The target is a VapC family toxin from a Euzebyaceae bacterium, part of a type II toxin-antitoxin system. The site combines helical and loop segments, with hydrophobic side chains lying alongside acidic and basic ones.

Target sequence: MILLDTHTLLWWLAGGSPLGGEAVKRISSRQTRVLVSAVSVFEIETKRRLGRLRAPQGVVDAVTAEGFDLLVLDGAQAELAGALEWSHRDPFDRLLVAQSRLRAAPLLTADAHIIDFEATAIPAF

The binder is a nanobody, numbered sequentially along its chain rather than by an antibody scheme.

Starting sequence: QVQLVESGGGSVQAGGSLRLSCAASGVTDDIFSMGWFRQAPGKQREFVAAIDLDDGKTYYADSVKGRFTITRDNAKNTMYLQMDSLKPEDTAVYYCNASAANIGHGFGNYWGQGTQVTVSS

The two are predicted to dock like this:
């Protein structure tokens, strides 16, 4: 199974065209369980409300329509996210990395900060 | 509809610089990222660089990190690619891309017509 980071989810919903062939292969495979975090839903809605992200409403419905599974955030994941020995300050990225580790779901991302830090991360491009 | 127009391509010698521009027009409010891709003759299209239009995060292919810089004009729907220390392997047609999200009504993924970059030895 894999976990999508927030922008990988948005690129996929936008048609997937900019994503790399490995990313498209994994997301479209019937043998791959694709997870989307409640953290990403929160990030999208927060940034949209603040005018920092252009995205339509209804992300939860779109995730469900794709056959992706929504992943809840639990206390152990939040505790690990806060404790990561990582200078990267973005709380959404820290939470996603923690969820990726504790669910054994490689994080599919284009963010170089995550790719450089997290050995199991899969490049989205 | 979104239209993308690239400019700034041309011929330079190895070690030289070029600056590519991509101007977006039309219904641009839903665009969340813009980027550059390239295709050399006989090769598949490959990712070069991207920028998130809201928070300014940038993304680079390993082959161009440290040599190419993607930026956006905050006042315009225009994205730039500064290409320094160019190598013959950077020779390709460069395409601008924009991604927009509109759930339930189809998503827009838009491409420009391309601009040629040629790097001579």
């Amino acid at each position: 199974m894999i976990l999508l980071d927030t922008h990988t989810l948005l690129w996929w919903l936008a048609g997937g065209s900019p994503l790399g062939g490995e990313a498209v292969k994994r997301i479209s495979s019937r043998q791959t369980r694709v997870l989307v975090s409640a953290v990403s839903v929160f990030e999208i809605e927060t940034k949209r409300r603040l005018g920092r992200l252009r995205a339509p409403q209804g992300v939860v419905d779109a995730v469900t329509a794709e056959g992706f599974d929504l992943l809840v955030l639990d206390g152990a994941q939040a505790e690990l996210a806060g404790a990561l020995e990582w200078s990267h300050r973005d709380p959404f990225d820290r939470l996603l990395v923690a969820q990726s580790r504790l669910r054994a779901a490689p994080l599919l991302t284009a963010d170089a900060h995550i790719i450089d830090f997290e050995a199991t991360a899969i490049p989205a491009f | 509809q979104v239209q993308l127009v690239e400019s700034g391509g041309g011929s330079v010698q190895a070690g030289g610089s070029l600056r590519l521009s991509c101007a977006a027009s039309g219904v641009t409010d839903d665009i969340f990222s813009m980027g550059w891709f390239r295709q050399a003759p006989g090769k598949q299209r490959e990712f070069v660089a991207a920028i998130d239009l809201d928070d300014g995060k940038t993304y680079y292919a390993d082959s161009v990190k440290g040599r190419f810089t993607i930026t956006r004009d905050n006042a315009k729907n225009t994205m730039y690619l500064q290409m320094d220390s160019l190598k013959p392997e950077d020779t390709a047609v460069y395409y601008c891309n924009a991604s927009a999200a509109n759930i339930g009504h189809g998503f827009g993924n838009y491409w420009g017509q391309g601009t040629q970059v040629t790097v001579s030895s």

All structures and outcomes described here are computed, and none has been measured. Each mutant is compared with the parent, meaning the best design up to that point.

The first mutant carries D52E in CDR2, and its predicted affinity is higher. Both the aspartate and the glutamate lie against target H7 and hydrogen bond to it, while the binder's K57 now also rests against target D111. The extra methylene may let the acid reach the histidine more comfortably, though the contacts at position 52 do not show a difference. D52E is carried forward.

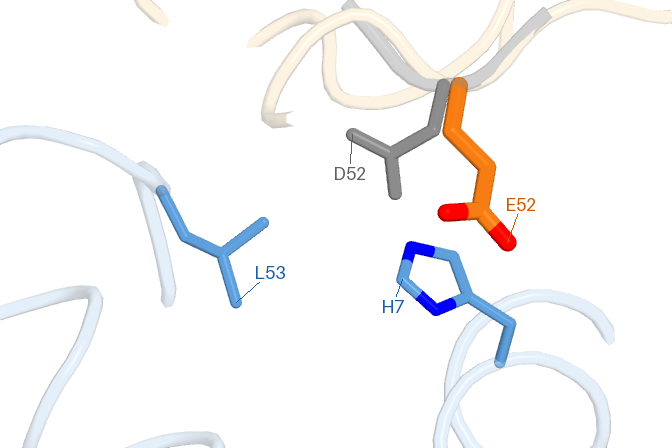
D52E near target H7 and L53, with the old side chain in gray, the new one in orange and target residues in blue. Throughout, dashed lines are the polar contacts of just the one model drawn; the text follows the consensus of the predictions, so the two can differ.

With S33M in CDR1, the nanobody is less likely to bind, by the model. The serine sits against target W11 and hydrogen bonds to it. Methionine touches both W11 and H7 of the target but gives up that bond, which suggests that a small polar group is worth more here than added greasy surface.

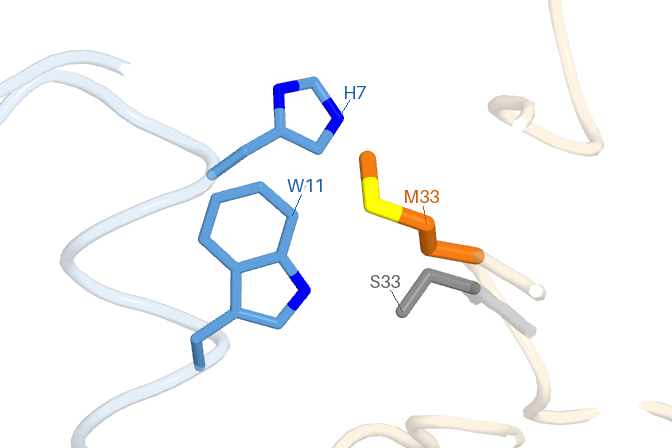
S33M beside target H7 and W11.

D54E in CDR2 leaves predicted affinity about where it was. The aspartate contacts target R52, and the longer glutamate also reaches target L53 and forms a salt bridge with target R54. Elsewhere, the binder's S33, K57 and Y59 lose close contact with target W11, D111 and F125, respectively. Gains and losses may cancel, and the parent keeps D54.

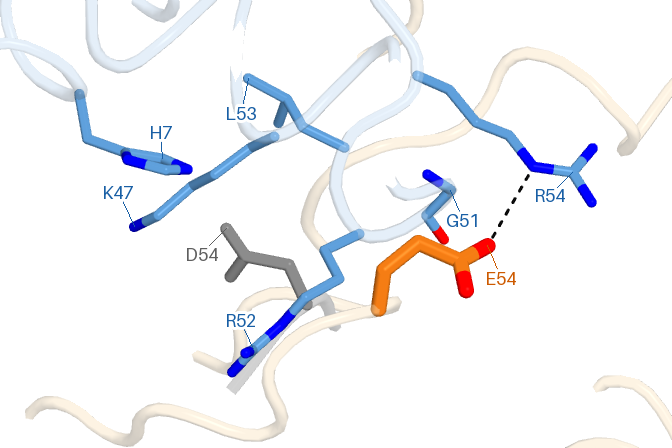
D54E with target H7, K47 and the stretch from G51 to R54.

The next mutant pairs S33L in CDR1 with K57N in CDR2, and predicted affinity is lower. The model cannot place this mutant on the target with confidence, so its contacts are unknown. Leucine has no hydroxyl to replace the serine's bond to target W11, and neutral asparagine cannot reproduce the lysine's salt bridges to target D93 and D111. Either loss could be responsible.

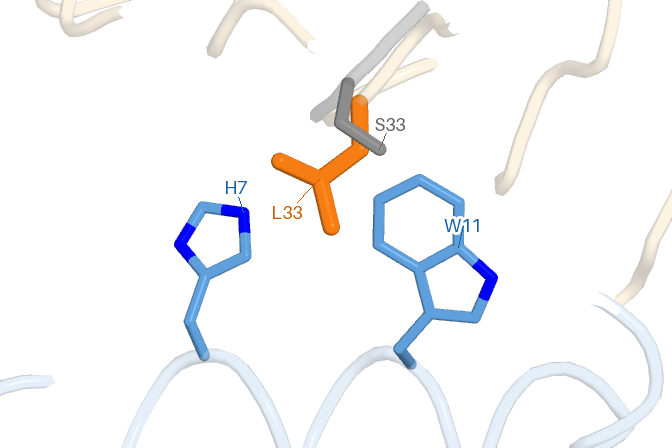
S33L next to target H7 and W11.

Changing CDR2 by D55S makes no real difference to the modelled likelihood of binding. In this parent the aspartate only grazes target K47, and the serine has no consistent partner. There seems to be little to lose at this position, and D55 stays.

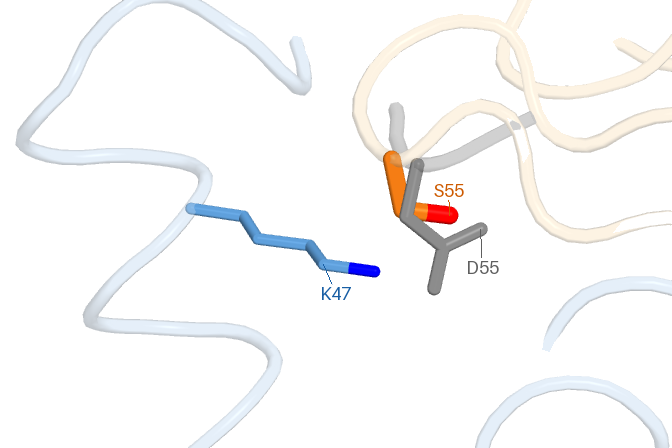
D55S and target K47.

A101G and I103L together, both in CDR3, give much the same predicted affinity as the parent. The binder's A101 rests on target A55, and its I103 on target A55 and P56. Afterward, the glycine just brushes target R54 and the leucine makes no lasting contact. These hydrophobic contacts appear dispensable, and neither change is kept.

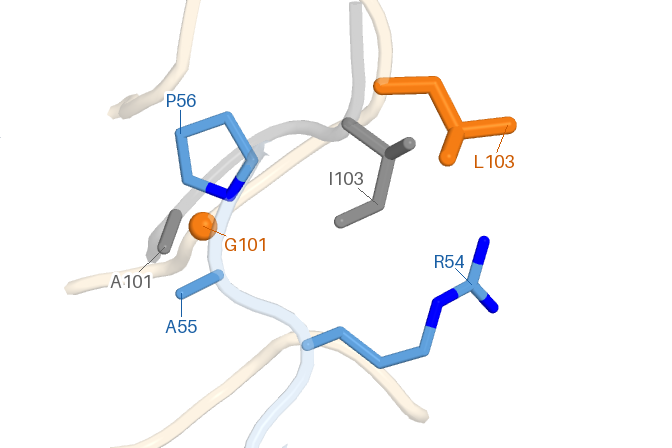
A101G and I103L along target R54, A55 and P56.

Combining A50V in CDR2 with A100T in CDR3 makes binding more likely, by the model. The alanine at 50 touches only target F125, whereas valine spans target F125 and W11. Position 100 stays in marginal contact with target A14. The binder's D54 also gains a hydrogen bond to target H7 and contact with target K47, while its K57 fits less closely against target D111. A branched hydrophobic side chain filling space between aromatic rings is a plausible explanation, but neither change is tested alone. Both pass into the parent.

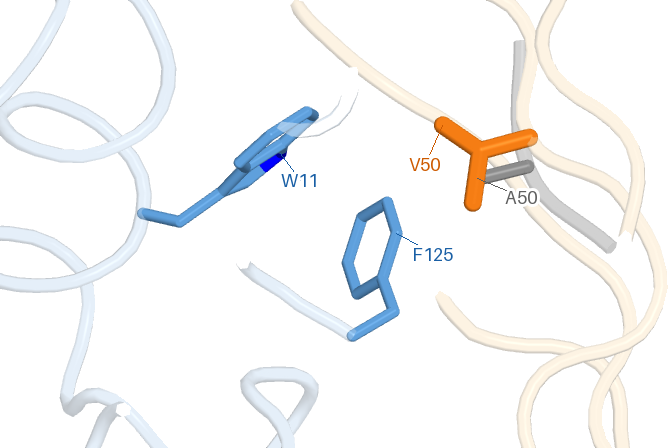
A50V with target W11 and F125.

For F107W in CDR3, predicted affinity is essentially unchanged. Phenylalanine and tryptophan cover the same hydrophobic patch, formed by target L10, L13, A14 and P56. The larger ring is accommodated but finds no new partner, so F107 remains.

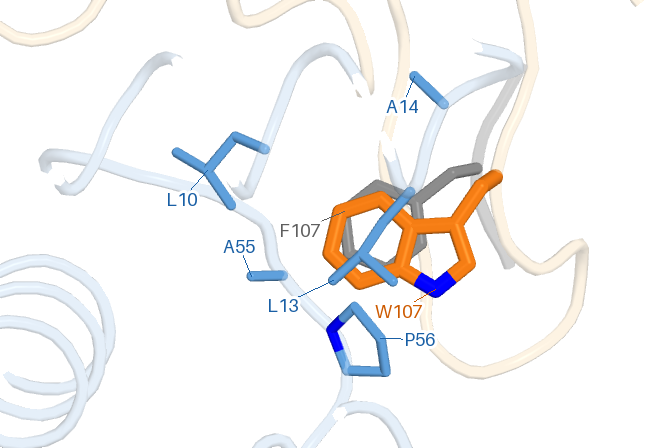
F107W against target L10, L13, A14, A55 and P56.

F32M in CDR1 yields a mutant whose predicted affinity is far lower. The phenylalanine nestles among target L10, W11, A14 and L53, and methionine keeps only L10 and L53. Neighboring interactions go too: binder S33 fits less closely against target W11, binder D54 loses its hydrogen bond to target H7, and binder D55 loses the salt bridge it makes to target K47 in this parent. A flexible chain probably cannot fill this pocket, or brace the surrounding loops, as a flat ring does.

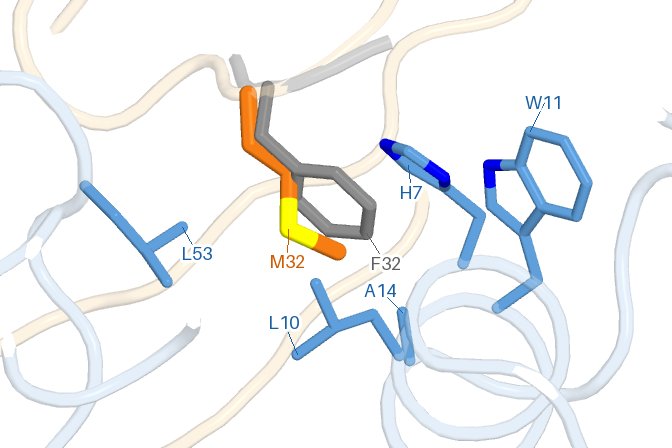
F32M among target H7, L10, W11, A14 and L53.

At the same position, F32Y is much less likely to bind than the parent, by the model. Tyrosine hydrogen bonds to the backbone of target L10 and keeps contact with L10 and L53, but it leaves target W11 and A14. The salt bridge from binder D29 to target R54 disappears, as does the bond from binder D54 to target H7. Aromatic character is evidently not enough, and satisfying the added hydroxyl may shift the ring out of its seat.

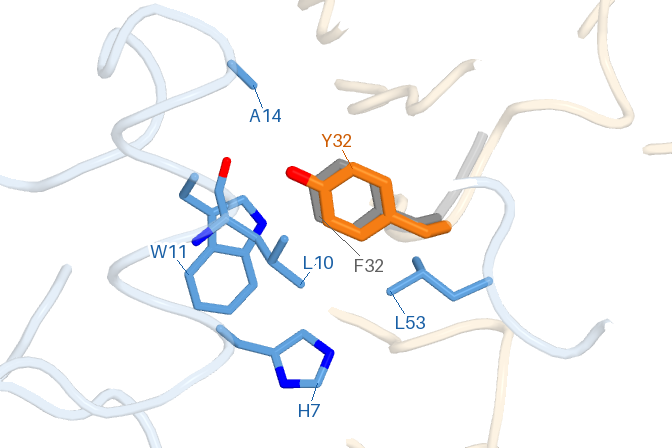
F32Y among target H7, L10, W11, A14 and L53.

The model rates Y59L, in CDR2, about as likely to bind as the parent. Tyrosine lies against target W11, A110 and D111. Leucine keeps target A110 and exchanges the others for A112 and I115. This looks like an even trade of surfaces, and Y59 is retained.

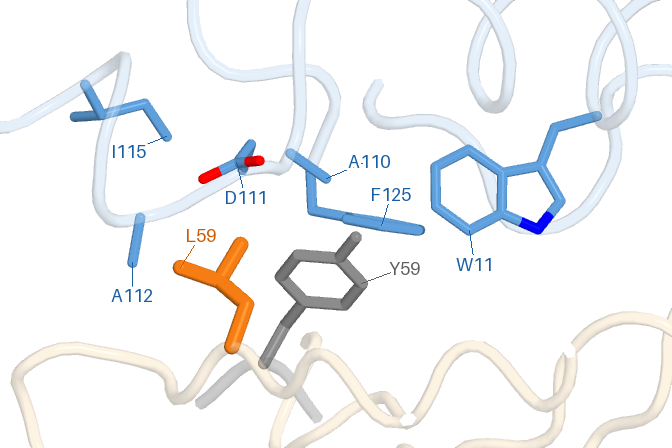
Y59L with target W11, A110, D111, A112, I115 and F125.

After G108V in CDR3, predicted affinity falls sharply. Glycine and valine both only skim target A14, so the direct contacts do not explain the drop. Farther away, binder D29 loses its salt bridge to target R54 and binder D54 loses contact with target K47. Glycine may permit a backbone shape next to F107 that a branched residue cannot adopt.

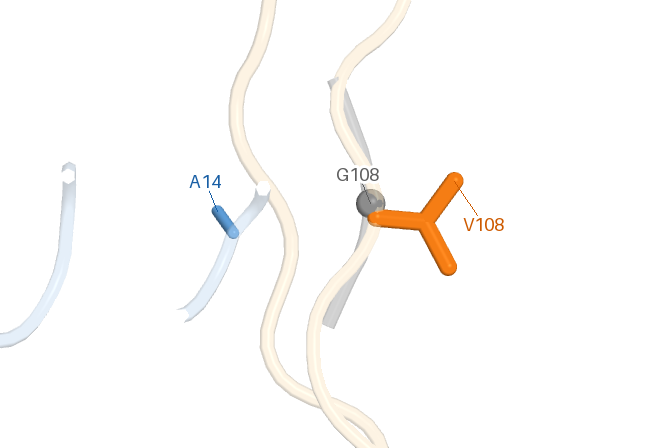
G108V near target A14.

I103A in CDR3 raises predicted affinity. In the current parent, position 103 hydrogen bonds to target R54 backbone to backbone, an interaction that alanine preserves. The binder's D54 also settles against target H7. Since the bond needs no side chain, trimming the isoleucine may ease the fit of the loop, although the contacts offer little direct evidence. I103A joins the parent.

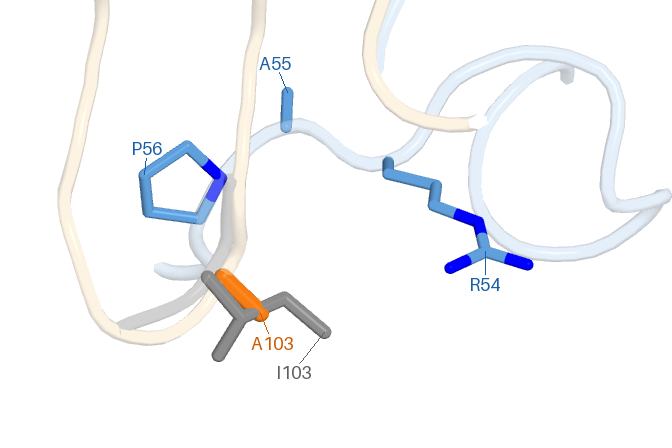
I103A beside target R54, A55 and P56.

A mutant with F32W in CDR1 and A101I in CDR3 is far less likely to bind, by the model. Tryptophan keeps target L10, W11 and L53 and adds H7, but loses A14. Isoleucine extends the alanine's contact with target A55 across L53 to P56. The binder's Y59 picks up target F125, but its D54 loses both its hydrogen bond and its close fit to target H7. The added bulk may displace the binder despite the wider contact. The two changes cannot be separated, though every replacement tried for F32 loses target A14 and the bond from binder D54 to target H7.

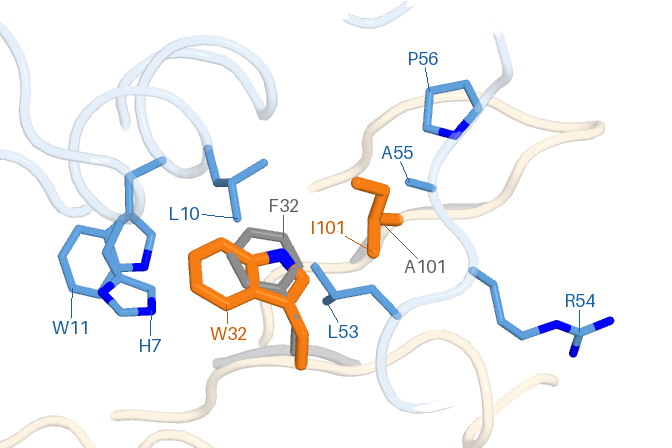
F32W and A101I with target H7, L10, W11 and the stretch from L53 to P56.

Predicted affinity is lower with F107L in CDR3. Leucine holds on to target L13 and A14 but no longer reaches L10 or P56. Among other shifts, binder F32 loses target L53 and binder D30 loses its salt bridge to target R54, while binder A101 gains target P56. Given that tryptophan is tolerated, the patch seems to need a side chain broad enough to span it.

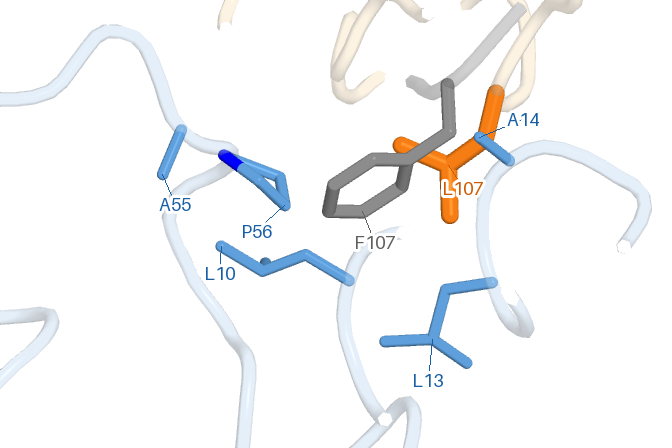
F107L against target L10, L13, A14, A55 and P56.

N109L, also in CDR3, reduces the modelled likelihood of binding. The asparagine lies lightly against target A14, S17 and P18, and leucine makes firmer contact with S17. The binder's F47 and V50 gain target P18, and its Y59 gains target F125. However, binder K57 loses its salt bridge to target D93, and binder D54 comes away from target H7. The new hydrophobic contact may tilt the binder at the expense of these interactions.

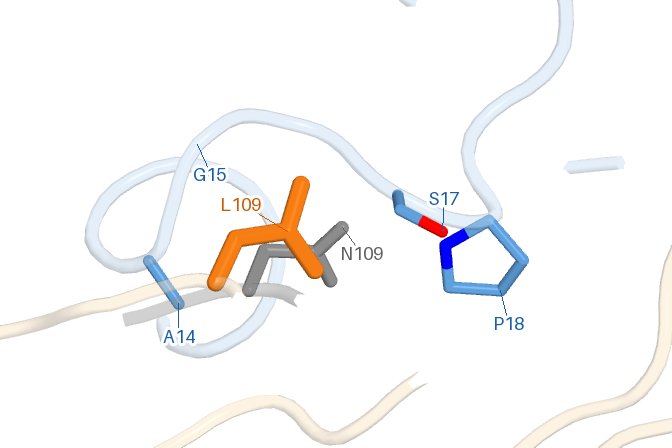
N109L near target A14, G15, S17 and P18.

The best design overall carries A50V, D52E, A100T and I103A. Its predicted affinity is far higher than that of the starting nanobody, and the model is confident about its interface.

Final sequence: QVQLVESGGGSVQAGGSLRLSCAASGVTDDIFSMGWFRQAPGKQREFVAVIELDDGKTYYADSVKGRFTITRDNAKNTMYLQMDSLKPEDTAVYYCNASTANAGHGFGNYWGQGTQVTVSS

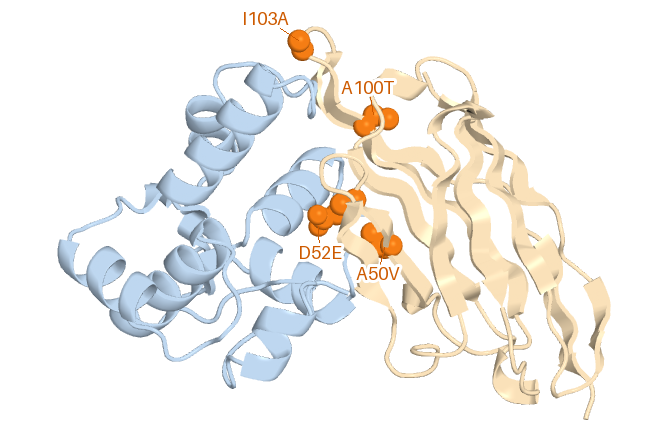
The final complex, with the target in pale blue, the binder in pale orange and the side chains that differ from the start as orange spheres.

For this target, the predictions favor aromatic cover of the hydrophobic surface around L10, W11, L13 and A14. On the binder, that means phenylalanine specifically at 32 and a broad ring, phenylalanine or tryptophan, at 107. Valine at 50, introduced along with T100, fits between target W11 and F125.

Around that core, the predictions favor a small hydrogen-bonding residue at binder position 33 for target W11, and glutamate at 52 with an acid at 54 near target H7. Binder K57 pairs with target D90, D93 and D111 and is worth keeping, though it is never changed alone. In CDR3, alanine suits 103, which joins N102 in bonding to the backbone of target R54, and glycine and asparagine suit 108 and 109. Binder positions 55 and 59 tolerate the changes tried.

The predictions disfavor replacing F32, shrinking F107, or putting larger hydrophobic side chains at binder positions 33, 108 or 109. Extra contact at one position is not a reliable gain when it disturbs the polar interactions nearby.